Substitutions in a Helical Minibinder Directed Against LolA

The target, the outer membrane lipoprotein carrier protein LolA from Bacteroidota: MNIFYLFIGTYISVAYIYPAENRSLADLTLPESPGHTTAAIHADTSKWTADFLELQKAITTGNKSALKSFIDFPIKNKGNEIWYIADSRLVMEIDPKEIKPFTEADYDKYFSSIFAMDLRKTFEKLDAEEFFRTGKSTGPEIEVVKGSKSKLKAIYDKGRKKITLSLFSTGKDFSAYAIMYEFDIMPDQKIKFRQVYLSE

The starting binder, 83 residues long: MSLYEAVKNAENSEDGPELMAEASRYTPALFFYYRSALQTPKGAEAAEKAGEIIKEFAKSPLSLEKLKEAVEKIVDLLEEVRK

Co-folded model of the target and the binder:
Amino acid sequence: MNIFYLFIGTYISVAYIYPAENRSLADLTLPESPGHTTAAIHADTSKWTADFLELQKAITTGNKSALKSFIDFPIKNKGNEIWYIADSRLVMEIDPKEIKPFTEADYDKYFSSIFAMDLRKTFEKLDAEEFFRTGKSTGPEIEVVKGSKSKLKAIYDKGRKKITLSLFSTGKDFSAYAIMYEFDIMPDQKIKFRQVYLSE
Amino acid sequence: MSLYEAVKNAENSEDGPELMAEASRYTPALFFYYRSALQTPKGAEAAEKAGEIIKEFAKSPLSLEKLKEAVEKIVDLLEEVRK
């Protein structure tokens, strides 16, 4: 018996609410990217690639102050899902939608929970040059803690001007899961963190 | 027990709809508790003990009250290892 049965509730909810035949829900291996593959566009003089390297450095080194420059506070979205990661005990008592938007003070308090070691170690190994060239890159699988392995995939969506970091984790006793970190590329070519959530 | 069988057991339980709704509410939080605990030196031991609690919960019959009891035990276990 393993922790896998803890996720019976997640599976039951998906089957009850979303009885769709969706390959990405049944298989957490990466789906095929949409193929807008004019590769040279991402490799030119775009300032967002330089800003991405600064983001990678800030996260990898745990530089709380530097990473703050990539965030517009408060962080607010419809589900307010950042609170699941920031304060798991609080969301056991209060629906995240009823919690106030995530502020700079909350960031100062919860930085280590949101941008934890599994993200930092996997992002350190991500090949940014491959990402800029192809619009995607998948880093190596790393054992952050004994019995748990994680890898990071970066995807650039040119049409939406979004970067998604997908932090995949697997363990001996549970199925794979992903934590999704989403960023917007702004008109001035600056990258802004927008949300983080669990993808099943 | 397969995942399909576990879903069938939940559908046939006395508290079926409420059980599914409550489970979906608790699962993300427990998942992040588990993730947090795994990043500690004692995380593997805690995960094994959490698995035993789930195994005992799954013996039947399933109920909302048993779910809440299992969740609370797991949270206490994982919180101890996290700090």

The site combined helical target residues, including Y84, I85, R89, M92 and D118, with strand residues Y177, I179 and L198 and a loop bearing F174. The starting binder met it mainly through helix 2. All structures, and every gain or loss of binding, were computed rather than measured. Each variant was made from, and compared with, the best design so far, called the template.

1. A29I and F32M altered helix 2, where A29 touched target M92 and F32 lay against target Y84, I85, I179 and L198. The pair was predicted to improve binding greatly, and the variant became the template. The binder repositioned, with M32 keeping the same partners and I29 reaching target Y84, S88 and V91 as well as M92. Fuller nonpolar packing was a plausible cause, though neither substitution was tested alone.

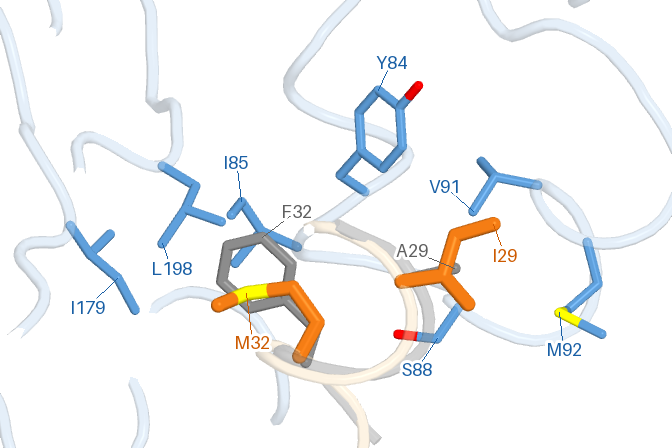
A29I and F32M near target Y84, I85, M92 and L198, with old side chains gray, new ones orange and target residues blue. Throughout, dashed lines are the polar contacts of just the one model drawn; the discussion ignores those that don't recur across predictions.

2. P28E and M32N replaced a proline touching target Y84 and the methionine in the hydrophobic patch. Per the model, they probably impaired recognition severely, and were dropped. No reliable placement emerged. Polar side chains may have been costly to bury against this surface.

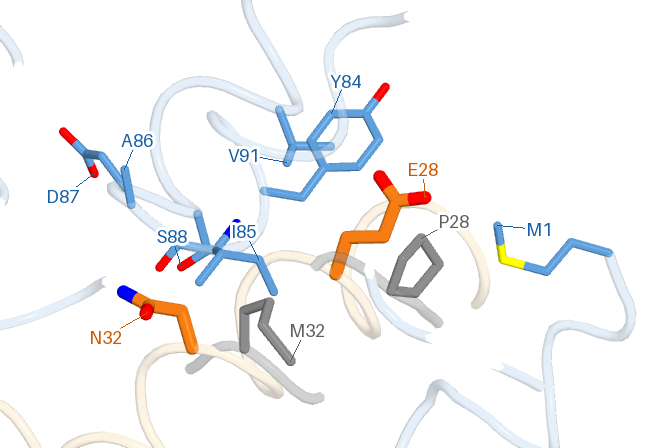
P28E and M32N near target Y84, I85 and S88.

3. Y26L and I74L changed a tyrosine that grazed target M92 and an isoleucine with no lasting target contact. The variant was expected to bind far less avidly than the template, and was discarded. L26 settled against M92 and L74 made no contact, but the binder moved and R35 lost a hydrogen bond to target Y181. These small differences hardly explained so large a loss.

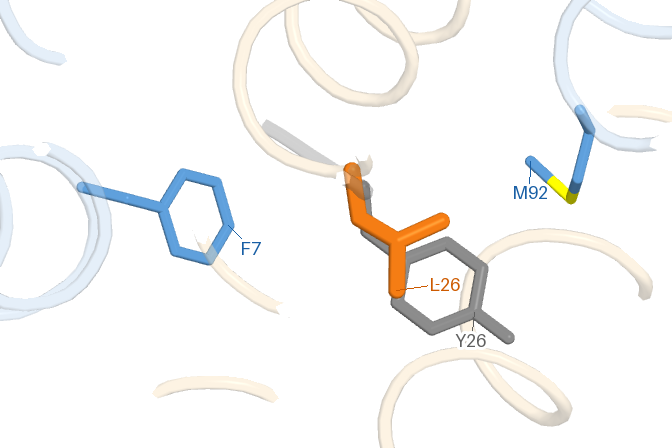
Y26L with target F7 and M92.

4. M20L changed a helix 2 residue that had no persistent target contact. It was predicted to leave binding about unchanged, so the template stood. L20 also stayed clear of the target, which probably explained the tolerance, although neighboring contacts rearranged.

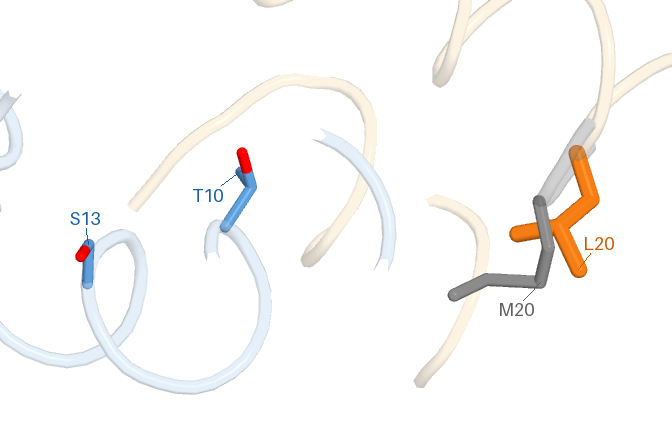
M20L with target T10 and S13.

5. A23Q and V71S replaced residues that brushed target F7 and M92, respectively. Together they pushed predicted binding downward and were not kept. In a shifted complex, Q23 skimmed target L6 and S71 met target F4. Both put polar groups beside nonpolar ones, a possible penalty.

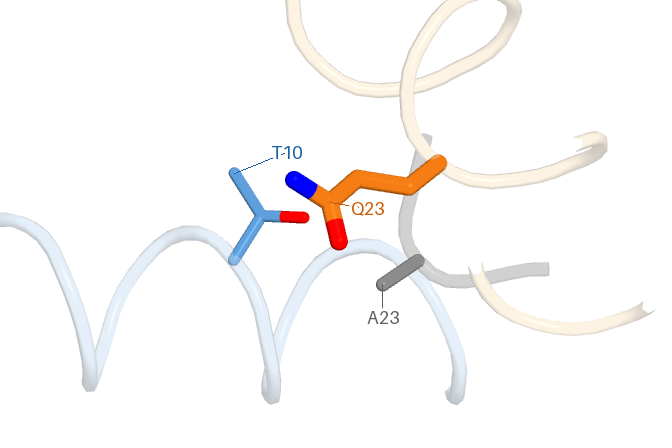
A23Q near target T10, with the old binder superimposed on the new pose.

6. The binder was altered by S24R, at a serine without regular target contact. Its modelled grip was thereby loosened, and serine stayed. R24 only grazed target I12 and S13, while binder R35 lost contact with target Y177 as the complex shifted. The bulky cation apparently found no partner to compensate.

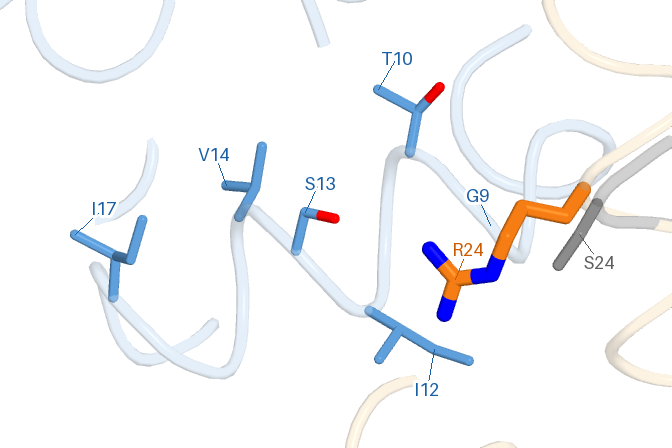
S24R with target I12 and S13.

7. L3V and Y26A shortened a leucine touching target Y5 and the tyrosine near target M92. They were predicted to impair binding and were set aside. V3 touched target Y5 and G9, while A26 reached nothing. Both variants lacking Y26 had fared worse, hinting at a role for its ring, but each carried a second substitution.

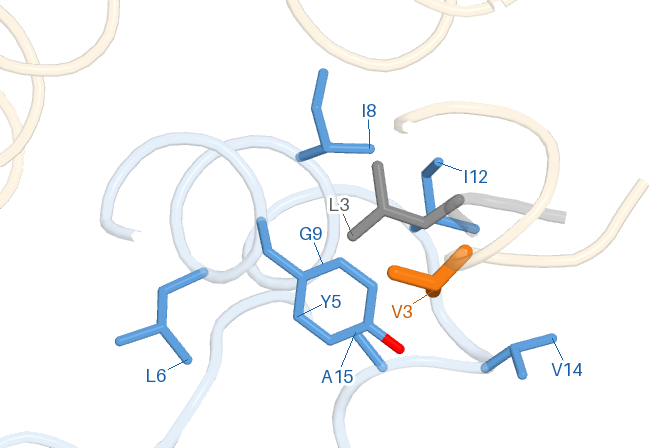
L3V with target Y5 and G9.

8. Y34F removed the hydroxyl from a ring resting against target F174. Per the model, it probably enhanced recognition, and it entered the template. F34 kept that contact, while binder E48 and K55 gained salt bridges to target K172 and D173, respectively. A purely nonpolar ring may have seated better against this loop.

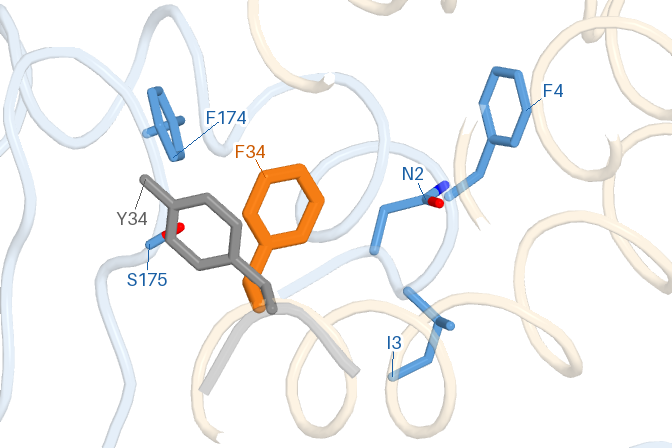
Y34F with target F174 and S175.

9. V75I enlarged a helix 4 residue in contact with target M92. The variant was predicted to bind less avidly than the template, so valine remained. I75 still touched M92, but binder M32 lost target Y84 and the K55 salt bridge disappeared. The extra bulk may have disturbed the fit.

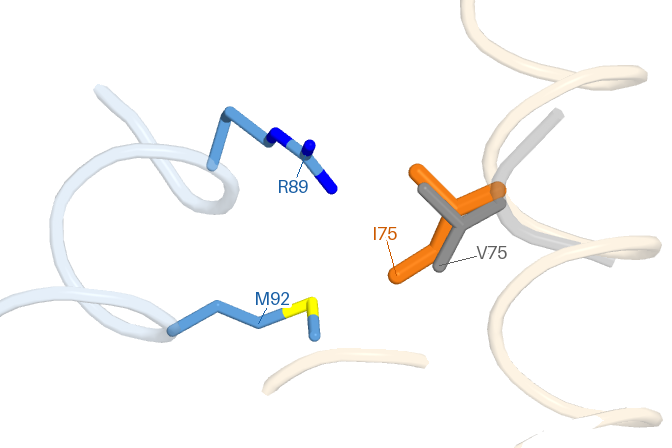
V75I with target R89 and M92.

10. L30F and L62A replaced leucines touching target F7 and F4, respectively. The pair was predicted to weaken binding and was rejected. F30 met target I8 instead, A62 lost contact, and the E48 salt bridge broke as the binder moved. Either added bulk at 30 or lost packing at 62 could have been responsible.

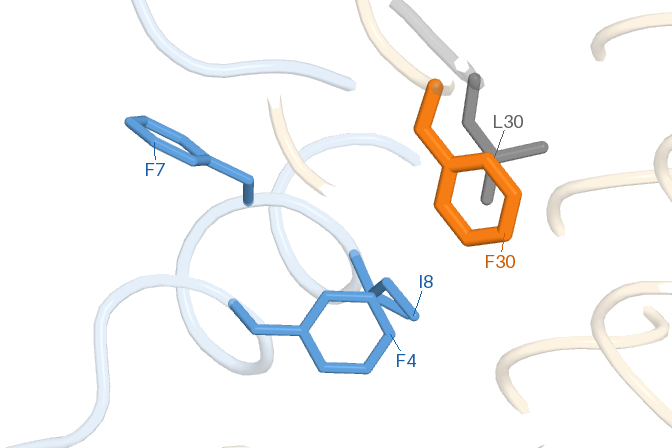
L30F with target F4, F7 and I8.

11. A23R and K55L changed the alanine near target F7 and the lysine paired with target D173. They drove predicted binding down, and the template was retained. R23 lay against F7 and hydrogen-bonded to the backbone of target L6, while L55 touched target M1. These gains may not have repaid the lost charge pair, or position 23 may have suited a small residue, as variant 5 also allowed.

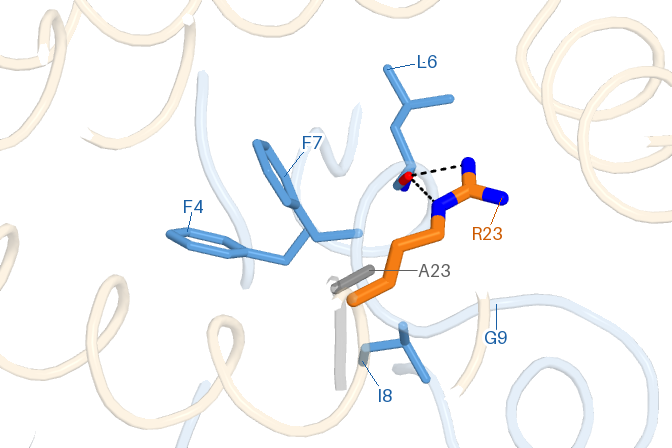
A23R with target L6 and F7.

12. The binder was altered by L3F and R25H, where L3 touched target I8 and Y11 and R25 hydrogen-bonded to the backbone of target M92. Its computed grip slackened, and neither substitution was kept. F3 met target Y5, and H25 merely brushed target V91 and M92. Histidine was perhaps too short to preserve the bond, and binder R35 also lost contacts in the shifted complex.

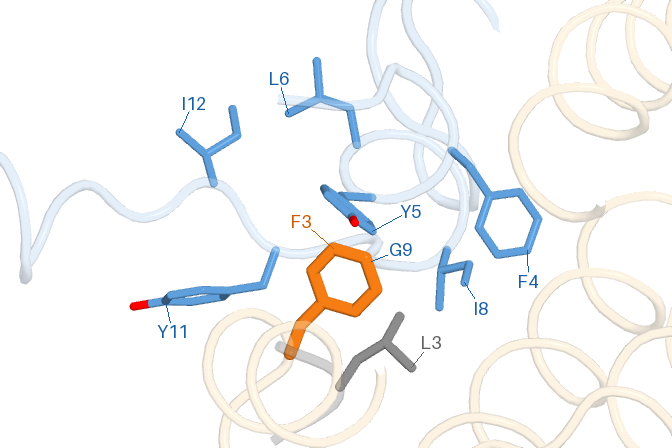
L3F with target Y5, I8 and Y11.

13. T27S and V75A trimmed a threonine touching target L6 and F7 and the valine against target M92. They were predicted to improve binding, and both joined the template. S27 hydrogen-bonded to target Y177, and A75 only skimmed target R89 and M92. Binder E72 and D76 formed salt bridges with R89, while those of E48 and K55 were lost. Less bulk at 75 may have let helix 4 approach R89, consistent with variant 9, though T27S could have contributed as much.

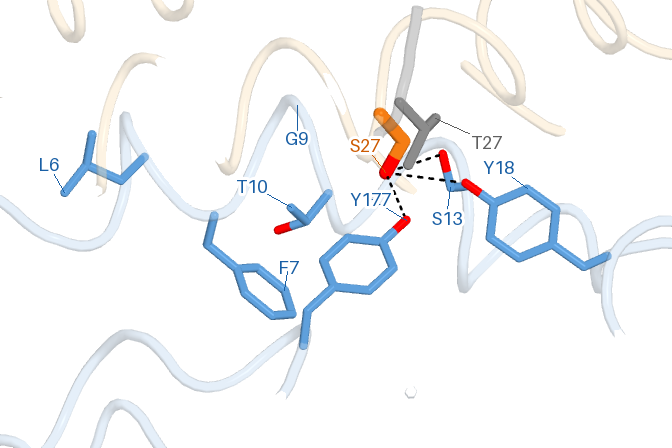
T27S with target L6, F7 and Y177.

14. M32L and A44P replaced the methionine against target I85, I179 and L198 and an alanine touching target V145. Per the model, they probably enhanced recognition, and the variant became the template. L32 contacted target Y84, I85 and L198, while P44 grazed target K146. The binder shifted, bringing its M1 and S2 against the target's K172–F174 loop. Leucine's compact shape or proline's rigidity might have favored this arrangement.

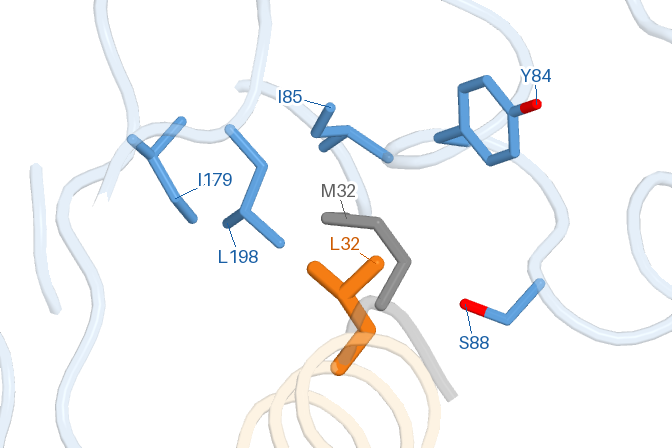
M32L with target Y84, I85, I179 and L198.

15. S2A and E72S changed the serine against target F174 and a glutamate paired with target R89. The variant was expected to bind about as well as the template, which stayed in place. A2 preserved the F174 contact, whereas S72 lost the salt bridge. That bridge seemed dispensable, perhaps because other acidic residues lay nearby on helix 4.

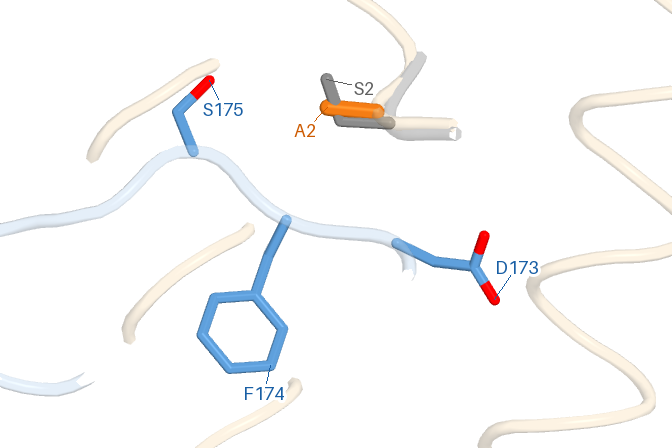
S2A with target D173, F174 and S175.

16. M1N and S2R altered the binder's amino terminus, where the M1 backbone hydrogen-bonded to target K172 and D173 and S2 touched target F174. They were predicted to weaken binding and were not adopted. Neither new residue held a contact, and binder S27 lost a hydrogen bond to target S175. Since alanine had been tolerated at position 2, arginine may have been too large, although M1N could equally have been responsible.

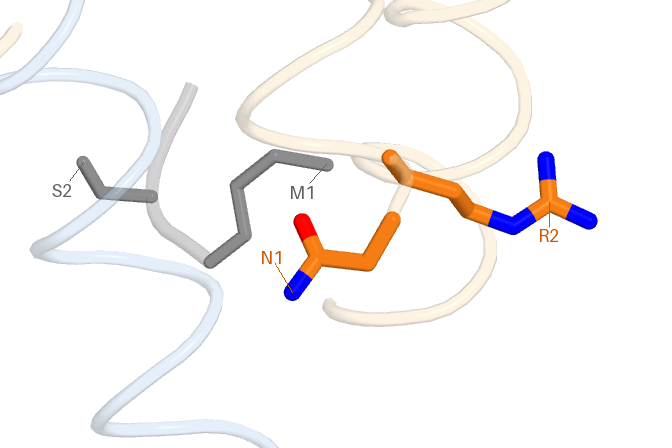
M1N and S2R, with the old binder superimposed on the new pose and no target residue near enough to draw.

17. I29L and L32T replaced the isoleucine against target M92 and the leucine against target Y84, I85 and L198. They sent predicted binding sharply downward and were abandoned. The variant could not be placed with confidence. As in variant 2, a small polar residue at 32 probably suited the hydrophobic patch poorly, but neither case isolated it.

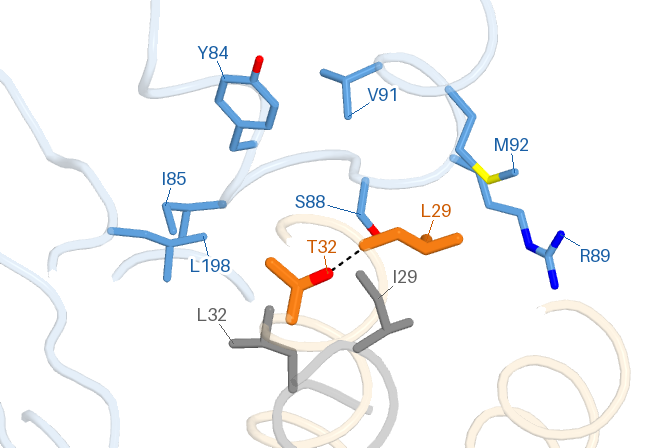
I29L and L32T with target Y84, I85, M92 and L198.

18. The binder was altered by A47R, at a helix 3 alanine that lightly touched target D173. Its predicted grip was greatly loosened, and alanine was retained. No dependable complex was obtained. Despite the nearby aspartate, arginine may have crowded the loop or been repelled by target K172.

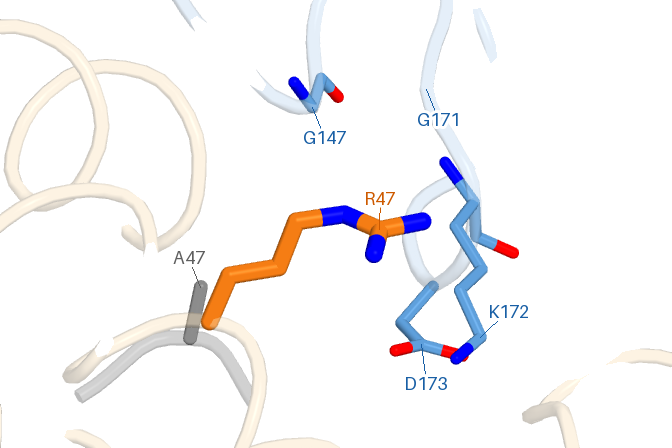
A47R near target K172 and D173, with the variant superimposed on the earlier design's pose.

The best design was variant 14, which carried T27S, A29I, Y34F, A44P, V75A and leucine in place of F32. It was predicted to bind far better than the starting design, with a confidently modelled interface.

Its sequence: MSLYEAVKNAENSEDGPELMAEASRYSPILFLYFRSALQTPKGPEAAEKAGEIIKEFAKSPLSLEKLKEAVEKIADLLEEVRK

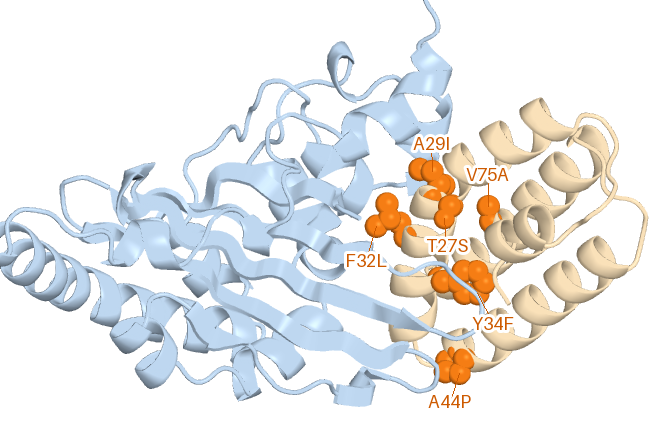
The final complex, with the target pale blue, the binder pale orange and side chains that differ from the start as orange spheres.

The predictions favored a nonpolar face on binder helix 2: isoleucine at 29 against target M92, leucine at 32 against target Y84, I85 and L198, and phenylalanine at 34 against target F174. Binder F31, never varied, covered target Y177, I179 and L198. Of these substitutions, only Y34F was tested alone.

Polar contacts bordered this face. Binder S27 hydrogen-bonded to target S175 and Y177, R35 and Q39 engaged target D118, and Y33 and the acidic residues of helix 4 met target R89. Salt bridges at the rim came and went, and appeared individually less important.

The predictions also favored small residues at binder positions 2, 47 and 75. They argued against polar residues at 32, arginine at 24 or 47 and isoleucine at 75, and more tentatively against enlarging A23 or replacing Y26.